# An antibody Fv against a urease accessory protein

A protein surface that mixes exposed backbone, nonpolar side chains and charges of both signs sets a partner several tasks at once. The partner must align hydrogen bonds, cover the greasy patches, and repay the cost of stripping water from any charge it buries. The site studied here, on a urease accessory protein from Candidatus Methanomassiliicoccus intestinalis, is such a surface.

Target sequence: MEKFESKSEFSGDAEVLKINRSDASKGRVREGDIAIDLPRGEEIKHGDVFGPSSDGKYYRIEINPEDVLKISLIGDSKDLGSALRLGYMMGGRHMEVLIDGDEAYIPLDLPRTKLEHFIEHTGLNVETQIIQKSITSGSGYFRGEEHEHSH

Starting Fv: VH: QVQLVQSGAEVKKPGSSVKVSCKASGGSFSSLFVGWVRQAPGQGLEWVGSVSAGLRALNYARKFQGRVTITADKSSNIAYMELTSLRFEDTAVYYCARNEDDDDDNFLPSQFFRFDVWGQGTTVTVSS VL: QSALTQPPSASGSPGQSVTISCTGTYNDINIGEYVSWYQQHAGKVPKLMIFEVNKRASGVPDRFSGSKSGNTASLTVSGLQAEDEADYYCSSRLEPHIEIVFGGGTKLTVL

Here is the predicted structure of the unmutated complex.
């Protein structure tokens, strides 16, 4: 069992270690013979490197794809005002969301009825699609901190 | 229990359009995930697309993209599939099908990818 | 050609076990964890037998079982009975895509 308690600055070749977003956000994961256990409040991010192990290997983190709801504005709602309103409503509900270009991606780890009620409450013309996507931390990623672990 | 009742058989000319309805009745609903699956004479099953009225979710098979429109009306519990620019190879029985409704509020992605309840089928014949 | 390959036929005698395979046809196709199996008797609508690889739908006898190894899912029918004679279709969401694809079907004959 190899255990890593801090990130590495290594920039060379590394083996890929695929983990789920939920484990990454906790800063703790065990995958095979590798364990990562960061200080409380620290997160594992896509592209982080850990190592070396006793055999000299380094591991680079990749976040597994997950099912997400892709939300697109359509028709009369395909305008900047509607996009701002949609963003405001998602933020007001402390929704975890990745915004990438003109589309929003919501992890499907919320109760189905809450998603349905949100969509109806927008009053906007939206179309959605269930897709697989890796949700990685970055400038387009937002989450409600006070509610992240309580729901 | 939940039943899916489809509109009646249709005979259409090449290049025209057909719109098939699928009404859900009975049982309890929490959300309507409806898929459309067709079967040409003597052939296998082929997914056309799926819709959820509550999520306004639409997914189409790439083969039908641009020719198919799937809609759902949550208030009437009716889903529609419209196929345009009909060809002879579109001759098939068209089924609507859905996941079994459950009482669990948790989102289960497998509900989108399984068909527990099937309509009786609508035969669409494309002939000149 | 479907992105899921099934043998076109399978057969067995009453009481035997028969296994029907369902494999991603192309090397870049992953069948994932949402594999289902449907039974269709001649002239009837399909019936869901197995979902999520190995879960039996309500009312399906436990002699029907599912499994997956690598990019191949399998339906096993043990204790084969005459009423098991039907067409069997696998389906899956094809990763990394979201499309639902059915296999070409397997005609199971009970000898």
């Amino acid at each position: 069992m190899e255990k890593f308690e801090s990130k590495s600055e290594f920039s060379g070749d590394a083996e890929v270690l695929k983990i789920n977003r939920s484990d990454a956000s906790k800063g703790r994961v065990r995958e095979g013979d590798i364990a990562i256990d960061l200080p409380r409040g620290e997160e594992i991010k896509h592209g982080d490197v850990f190592g070396p192990s006793s055999d000299g290997k380094y591991y680079r983190i990749e976040i597994n794809p997950e099912d997400v709801l892709k939300i697109s504005l359509i028709g009369d709602s395909k305008d900047l005002g509607s996009a701002l309103r949609l963003g405001y409503m998602m933020g007001g509900r402390h929704m975890e969301v990745l915004i990438d270009g003109d589309e929003a991606y919501i992890p499907l780890d919320l109760p189905r009825t809450k998603l349905e009620h949100f969509i109806e409450h927008t009053g906007l013309n939206v179309e959605t699609q269930i897709i697989q996507k890796s949700i990685t931390s970055g400038s387009g990623y937002f989450r409600g901190e006070e509610h992240e672990h309580s729901h | 229990q939940v039943q899916l009742v489809q509109s009646g058989a249709e005979v259409k000319k090449p290049g025209s359009s057909v719109k098939v309805s699928c009404k859900a009745s009975g049982g309890s609903f929490s959300s309507l995930f409806v898929g459309w699956v067709r079967q040409a004479p003597g052939q296998g099953l082929e997914w056309v697309g799926s819709v959820s009225a509550g999520l306004r979710a639409l997914n189409y098979a790439r083969k039908f993209q641009g020719r198919v429109t799937i809609t759902a009306d949550k208030s009437s519990n009716i889903a529609y599939m419209e196929l345009t620019s009909l060809r002879f190879e579109d001759t098939a029985v068209y089924y609507c099908a859905r996941n079994e409704d459950d009482d669990d509020d948790n989102f289960l992605p497998s509900q989108f990818f399984r068909f527990d309840v099937w309509g009786q089928g609508t035969t669409v014949t494309v002939s000149s | 050609q479907s992105a899921l390959t099934q043998p076109p036929s399978a057969s067995g005698s009453p009481g035997q076990s028969v296994t029907i395979s369902c494999t991603g046809t192309y090397n870049d196709i992953n069948i994932g964890e949402y594999v289902s199996w449907y039974q269709q008797h001649a002239g009837k609508v399909p019936k869901l037998m197995i979902f999520e690889v190995n879960k039996r739908a309500s009312g399906v006898p436990d002699r029907f079982s599912g499994s997956k190894s690598g990019n191949t899912a399998s339906l096993t029918v043990s204790g084969l009975q005459a009423e098991d004679e039907a067409d069997y279709y696998c389906s899956s969401r094809l990763e990394p895509h979201i499309e639902i694809v059915f296999g070409g079907g397997t005609k199971l004959t009970v000898l």

All structures and binding effects are computed from modelled interfaces, not measured. Binder residues are labelled HC (heavy chain) or LC (light chain) and numbered sequentially along each chain. Unlabelled residues belong to the target.

The site comprises a helix bearing Arg112, Glu116 and Glu120, a strand running from Val126 to Gln132, and Asp67 on another strand. In the starting design, the first lead, CDR-H2 lies along the former strand and touches the helix. CDR-H3 reaches Arg112, and the light chain meets Asp67 and the stretch from Ile130 to Gln132.

## Round 1: HC G54D/R56K

The first round tries HC G54D/R56K, and predicted binding drops sharply. The variant has no reliable docked structure, so any explanation rests on the original contacts.

HC Gly54 grazes Glu116 and Ile119, and an aspartate there would plausibly be repelled by Glu116. HC Arg56 rests on Ile119, forms a salt bridge with Glu120, and hydrogen-bonds to the Leu124 backbone and to Thr128. Lysine keeps the charge but lacks the broad guanidinium group that can serve several acceptors. Either mutation could be responsible, and both are dropped.

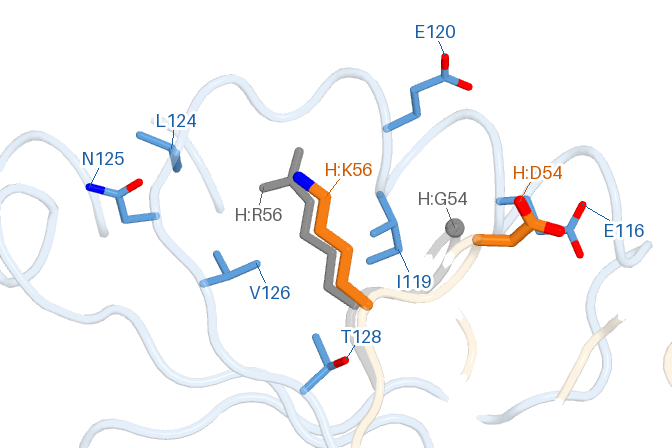
HC G54D/R56K near target residues including Glu116, Ile119, Glu120 and Thr128, with old side chains gray, new ones orange and the target's residues blue. Each close-up shows one of several predicted models, with close polar atoms joined by dashes; the discussion ignores those that don't recur across predictions.

## Round 2: HC A57F/D104T

Once HC A57F/D104T is made, the modelled interaction stays about as strong as in the current lead. HC Phe57 keeps the alanine's backbone hydrogen bond to Thr128 and adds contact with Gln129 and Ile130. However, HC Asn59 loses its hydrogen bond to the Ile130 backbone, which may cancel the gain. HC Thr104 gives up the aspartate's faint contact with Arg112. Neither mutation is kept.

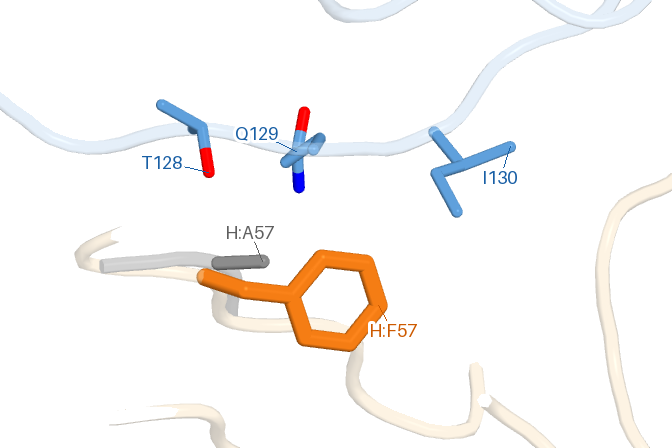
HC A57F beside Thr128, Gln129 and Ile130.

## Round 3: HC A57L

As a variant of the current lead, HC A57L is a stronger predicted binder. Leucine preserves the backbone bond to Thr128 and reaches Ile130, this time with the HC Asn59 hydrogen bond intact. It probably buries nonpolar surface that alanine leaves open, while fitting more easily than a rigid ring.

Elsewhere, HC Ser31 gains a backbone hydrogen bond to Arg112, HC Pro109 leaves Asp67, and LC Ile98 replaces LC Arg93 against Gln132. This variant becomes the current lead.

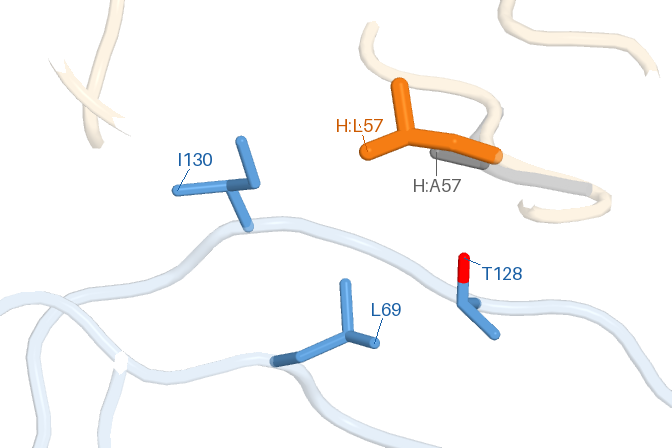
HC A57L with Leu69, Thr128 and Ile130.

## Round 4: HC L32Y and LC H97D

With HC L32Y and LC H97D, the binder is expected to grip the target about as well as before. HC Leu32 only brushes Arg112, and tyrosine finds no lasting partner. LC position 97 stays out of contact as either histidine or aspartate. HC Leu57 gains Gln129 while LC Glu95 loses Gln132, with no evident net effect. The lead is unchanged.

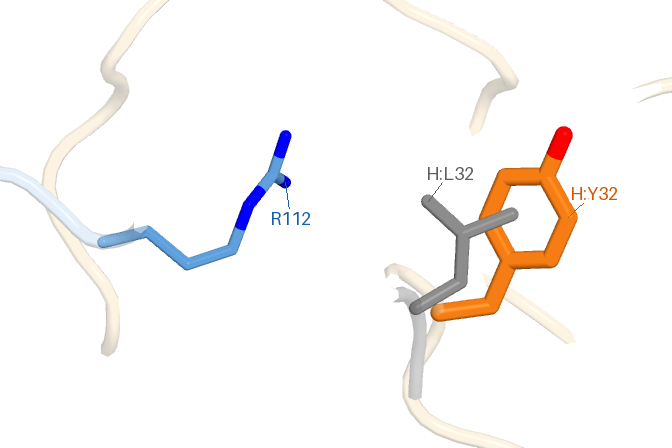
HC L32Y near Arg112.

## Round 5: HC N59F

This round tries HC N59F, and computed binding falls. HC Asn59 lies against Gln129 and hydrogen-bonds to the Ile130 backbone. Phenylalanine has no polar side-chain group to make that bond, and its ring finds no replacement contact.

The disturbance spreads: HC Leu58 loses Glu127 and its backbone pairing with Thr128, and LC Ile98 loses Gln132. The small amide therefore seems to help hold CDR-H2 against the strand. Asparagine stays.

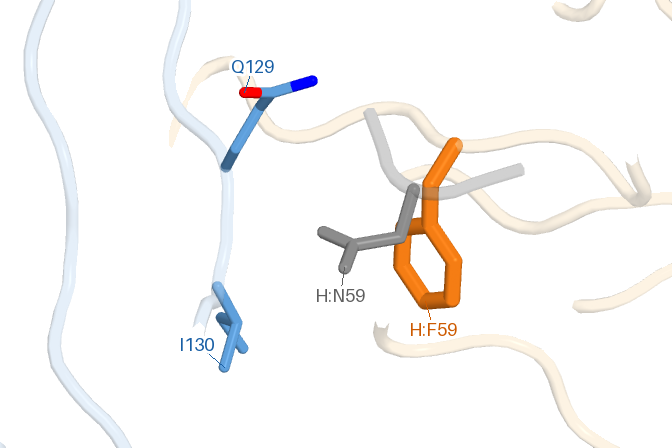
HC N59F beside Gln129 and Ile130.

## Round 6: HC L58R and LC I98V

Once HC L58R and LC I98V are made, the predicted interaction is strengthened. HC Arg58 retains the backbone pairing with Thr128 but loses the leucine's contact with Glu127. LC Val98, one carbon smaller than isoleucine, still covers Ile130 and Ile131 but no longer reaches Gln132.

These contacts do not explain the gain. A positive charge near Glu127 is chemically reasonable, but this model shows no salt bridge there, and neither mutation is tested alone. Both enter the current lead.

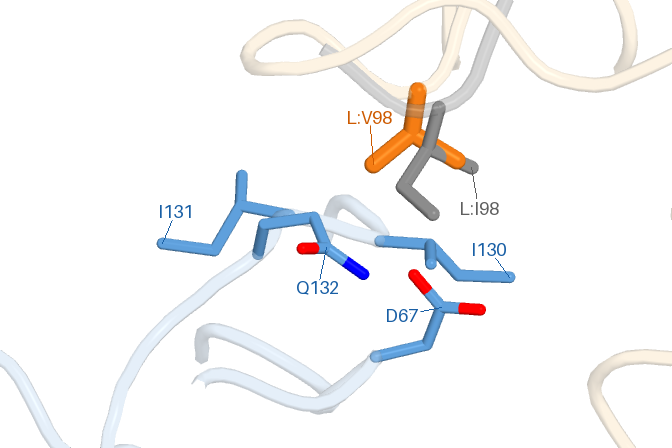
LC I98V with Asp67, Ile130, Ile131 and Gln132.

## Round 7: HC G54N and LC V98P

The variant carrying HC G54N and LC V98P is predicted to be about as effective as the current lead. HC Asn54 settles against Glu116, while LC Pro98 keeps Ile131 and loses Ile130. HC Leu57 gains Gln129, and HC Arg56 loses its salt bridge with Glu120.

HC position 54 can evidently hold a neutral side chain of aspartate's size. That fits charge repulsion as a cause in round 1, without proving it. Neither mutation is kept.

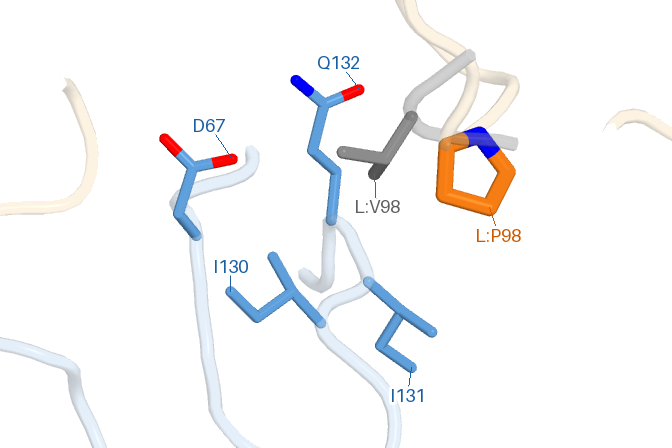
LC V98P with Asp67, Ile130, Ile131 and Gln132.

## Round 8: HC S31R/L55V

With HC S31R/L55V, the modelled grip on the target weakens. HC Ser31 hydrogen-bonds to Glu116 and, through backbone, to Arg112. Arginine loses these bonds and puts a positive charge close to Arg112. HC Val55 keeps the leucine's contacts with Leu115, Glu116, Ile119 and Thr128.

CDR-H3 also rearranges, with HC Phe107 replacing HC Leu108 against the target and HC Gln111 losing its hydrogen bond to Arg112. Repulsion between the arginines is the likelier cause, although the shorter valine may contribute. Both mutations are discarded.

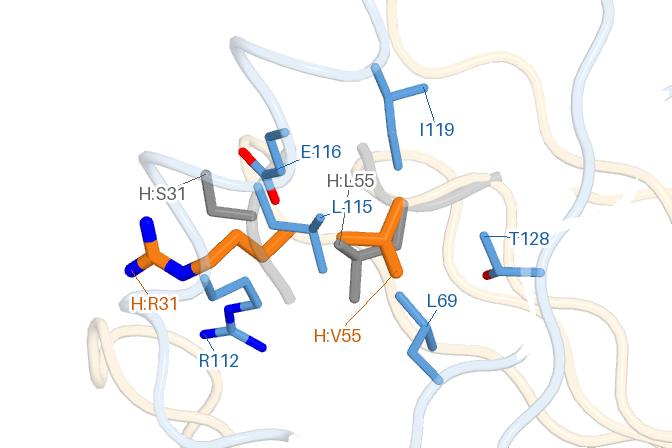
HC S31R/L55V among target residues including Arg112, Leu115, Glu116 and Ile119.

## Round 9: HC P109I and LC E95D

This round tries HC P109I and LC E95D, and predicted binding rises. HC Pro109 touches the target's Leu108, whereas isoleucine lies against Asp67 and Ile130, adding to the nonpolar cover on the latter. LC Asp95 keeps the glutamate's contact with Gln132, and neighbouring LC Pro96 gains a backbone-to-backbone hydrogen bond to that residue. HC Gln111 loses some packing against Arg112.

Better burial of Ile130 and additional backbone pairing could each help, so the credit belongs to the pair. Both join the current lead.

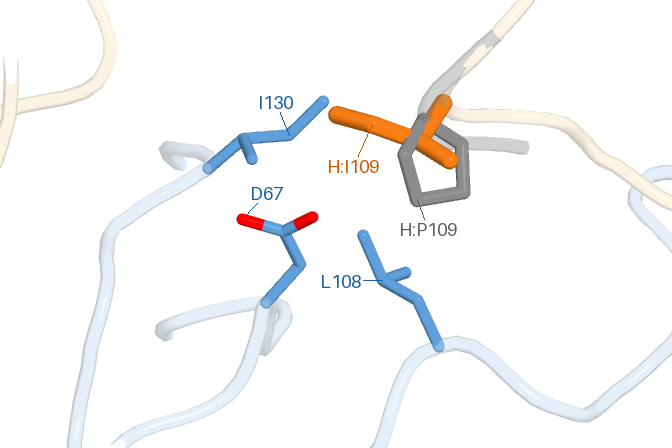
HC P109I with Asp67, Leu108 and Ile130.

## Round 10: HC S52Y

Once HC S52Y is made, the computed interaction is essentially preserved. Serine scarcely reaches Glu116, while tyrosine hydrogen-bonds to it and leans on both Glu116 and Arg112. HC Phe112, however, loses contact with Ile130. The new polar bond may do little more than replace one to water, or lost packing may offset it. Serine stays.

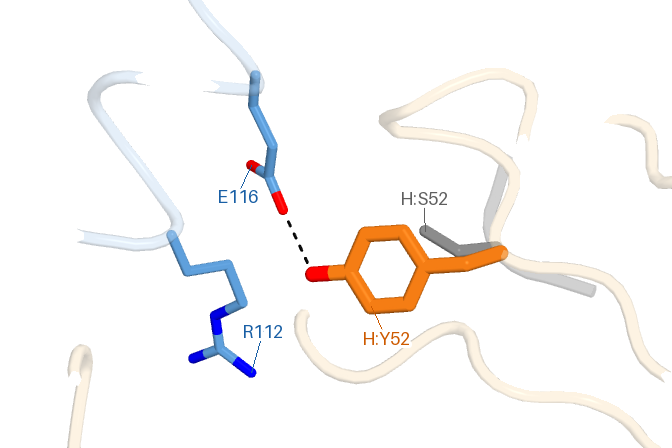
HC S52Y beside Arg112 and Glu116.

## Round 11: HC S110K

As a variant of the current lead, HC S110K is an equally effective binder in the prediction. Neither side chain holds on to the target, so the added charge probably remains in solvent. The mutation is not kept.

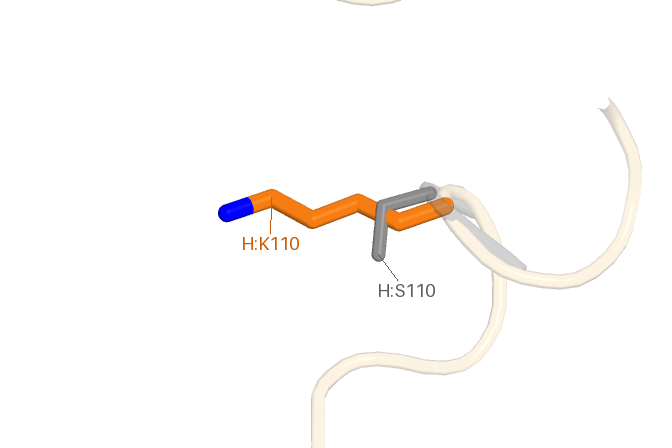
HC S110K, with no target residue close enough to be drawn.

## Round 12: HC Q111L

With HC Q111L, the expected grip is about the same. Glutamine hydrogen-bonds to Arg112, which leucine only skims. Meanwhile HC Arg56 gains contact with Val126, and HC Leu108 with Ile130. Either the hydrogen bond is worth little or the new packing compensates for it. The lead keeps glutamine.

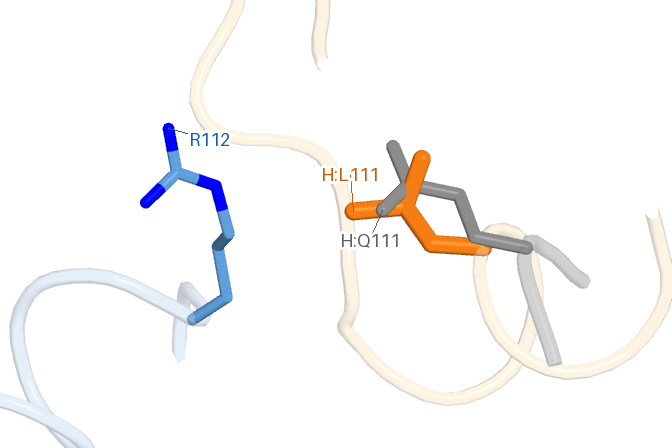
HC Q111L near Arg112.

## Round 13: HC D116E

This round tries HC D116E, and modelled binding holds steady. The mutation lengthens the side chain by a methylene group and conserves its charge, at a position where neither acid engages the target. Aspartate stays.

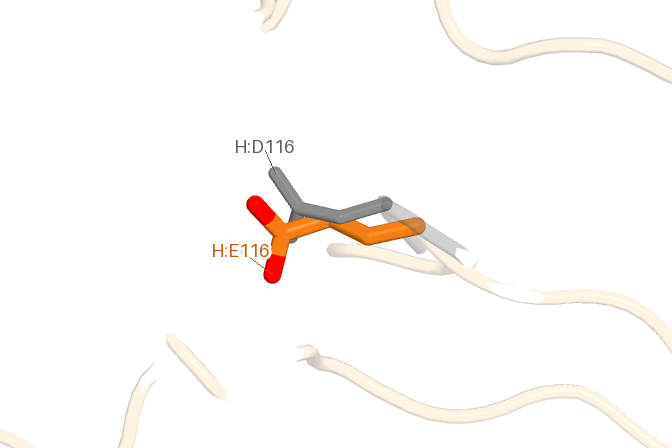
HC D116E, with no target residue near enough to be shown.

## Round 14: HC N106T

Once HC N106T is made, the predicted interaction remains much as it was. Asparagine has no persistent target contact, and threonine just reaches Arg112, while HC Asp104 comes against Thr113. Such peripheral contacts probably bury too little to matter. The lead is unchanged.

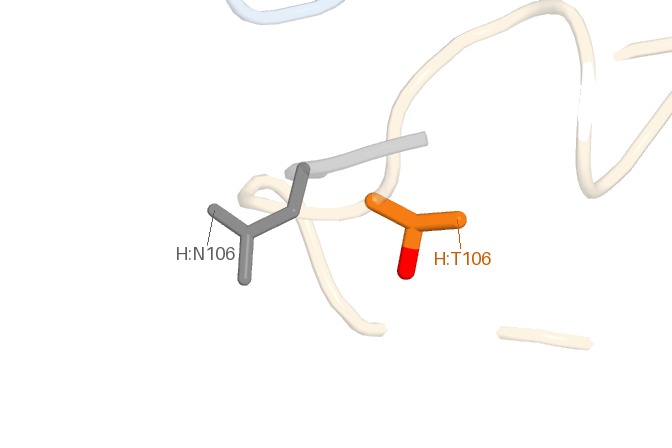
HC N106T near Arg112.

## Round 15: HC S52Y/N106T

The combination HC S52Y/N106T is computed to bind about as well as the current lead. HC Tyr52 again touches and hydrogen-bonds to Glu116, while HC Thr106 stays clear of the target. HC Asp105 gains a salt bridge with Arg112 and hydrogen bonds to the backbone of Arg112 and Thr113, and HC Asn59 loses Gln129.

The richer polar network brings no clear benefit, perhaps because desolvating these groups costs about what their pairing returns. Neither mutation is kept.

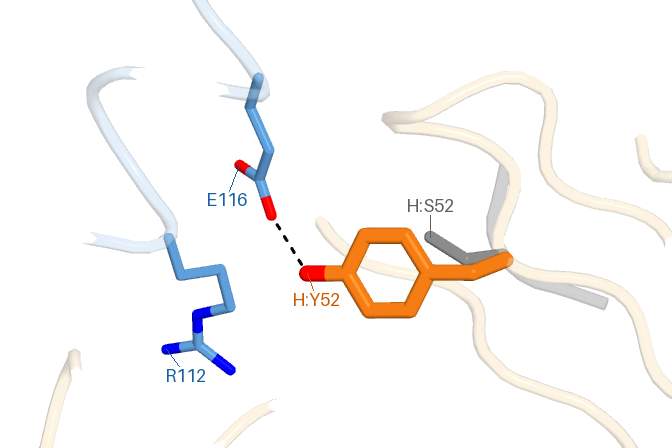
HC S52Y with Arg112 and Glu116.

## Round 16: HC S52Y and LC I31S

With HC S52Y and LC I31S, the predicted grip is again about the same. HC Tyr52 repeats its contacts from round 10, and LC position 31 is out of contact before and after. Packing is lost between HC Asn59 and Gln129, HC Ile109 and Asp67, and HC Phe112 and Ile130. In each variant that carries it, the tyrosine's gain at the helix accompanies a loss along the strand, which suggests a trade. The lead stands.

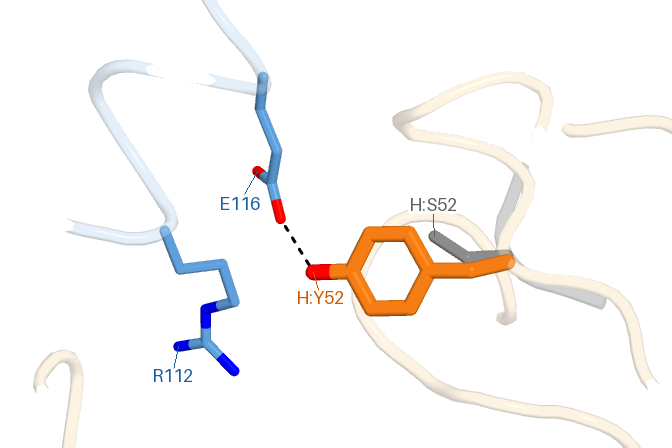
HC S52Y alongside Arg112 and Glu116.

## The resulting design

The best design is the lead from round 9, carrying HC A57L/L58R/P109I and LC E95D/I98V.

Final Fv: VH: QVQLVQSGAEVKKPGSSVKVSCKASGGSFSSLFVGWVRQAPGQGLEWVGSVSAGLRLRNYARKFQGRVTITADKSSNIAYMELTSLRFEDTAVYYCARNEDDDDDNFLISQFFRFDVWGQGTTVTVSS VL: QSALTQPPSASGSPGQSVTISCTGTYNDINIGEYVSWYQQHAGKVPKLMIFEVNKRASGVPDRFSGSKSGNTASLTVSGLQAEDEADYYCSSRLDPHVEIVFGGGTKLTVL

Its predicted binding is far better than that of the start, and its interface is modelled with confidence. In this model HC Arg58 does form a salt bridge with Glu127, a possible contributor to the gain in round 6.

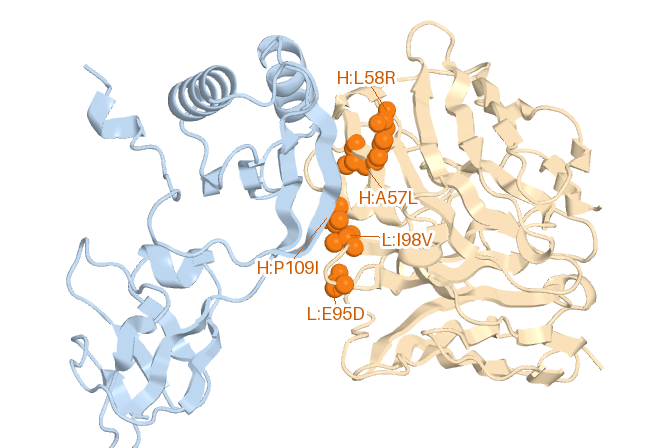
The whole final complex, with the target pale blue, the binder pale orange and side chains that differ from the start as orange spheres.

## What this target wants from a binder

The predictions favor a binder that follows the target's strand from Thr128 to Gln132. The backbone of HC residues 55 to 58 bonds to Thr128, a small amide at HC 59 meets the Ile130 backbone, and LC Pro96 pairs with Gln132.

They also favor nonpolar cover, chiefly aliphatic, around Ile130. HC Leu57, HC Ile109 and LC Val98 supply it alongside HC Phe33 and HC Phe112, while HC Leu55 covers Leu115 and Ile119 on the helix. Arginines at HC 56, HC 58 and LC 93 complement Glu120, Glu127 and Asp67, respectively.

The changes to avoid are an aromatic ring at HC 59 and, with less certainty because they came in pairs, a positive charge at HC 31 beside Arg112, an acid at HC 54 beside Glu116, and lysine in place of HC Arg56. Extra polar bonds to the helix, and mutations at positions out of contact, bring little predicted gain.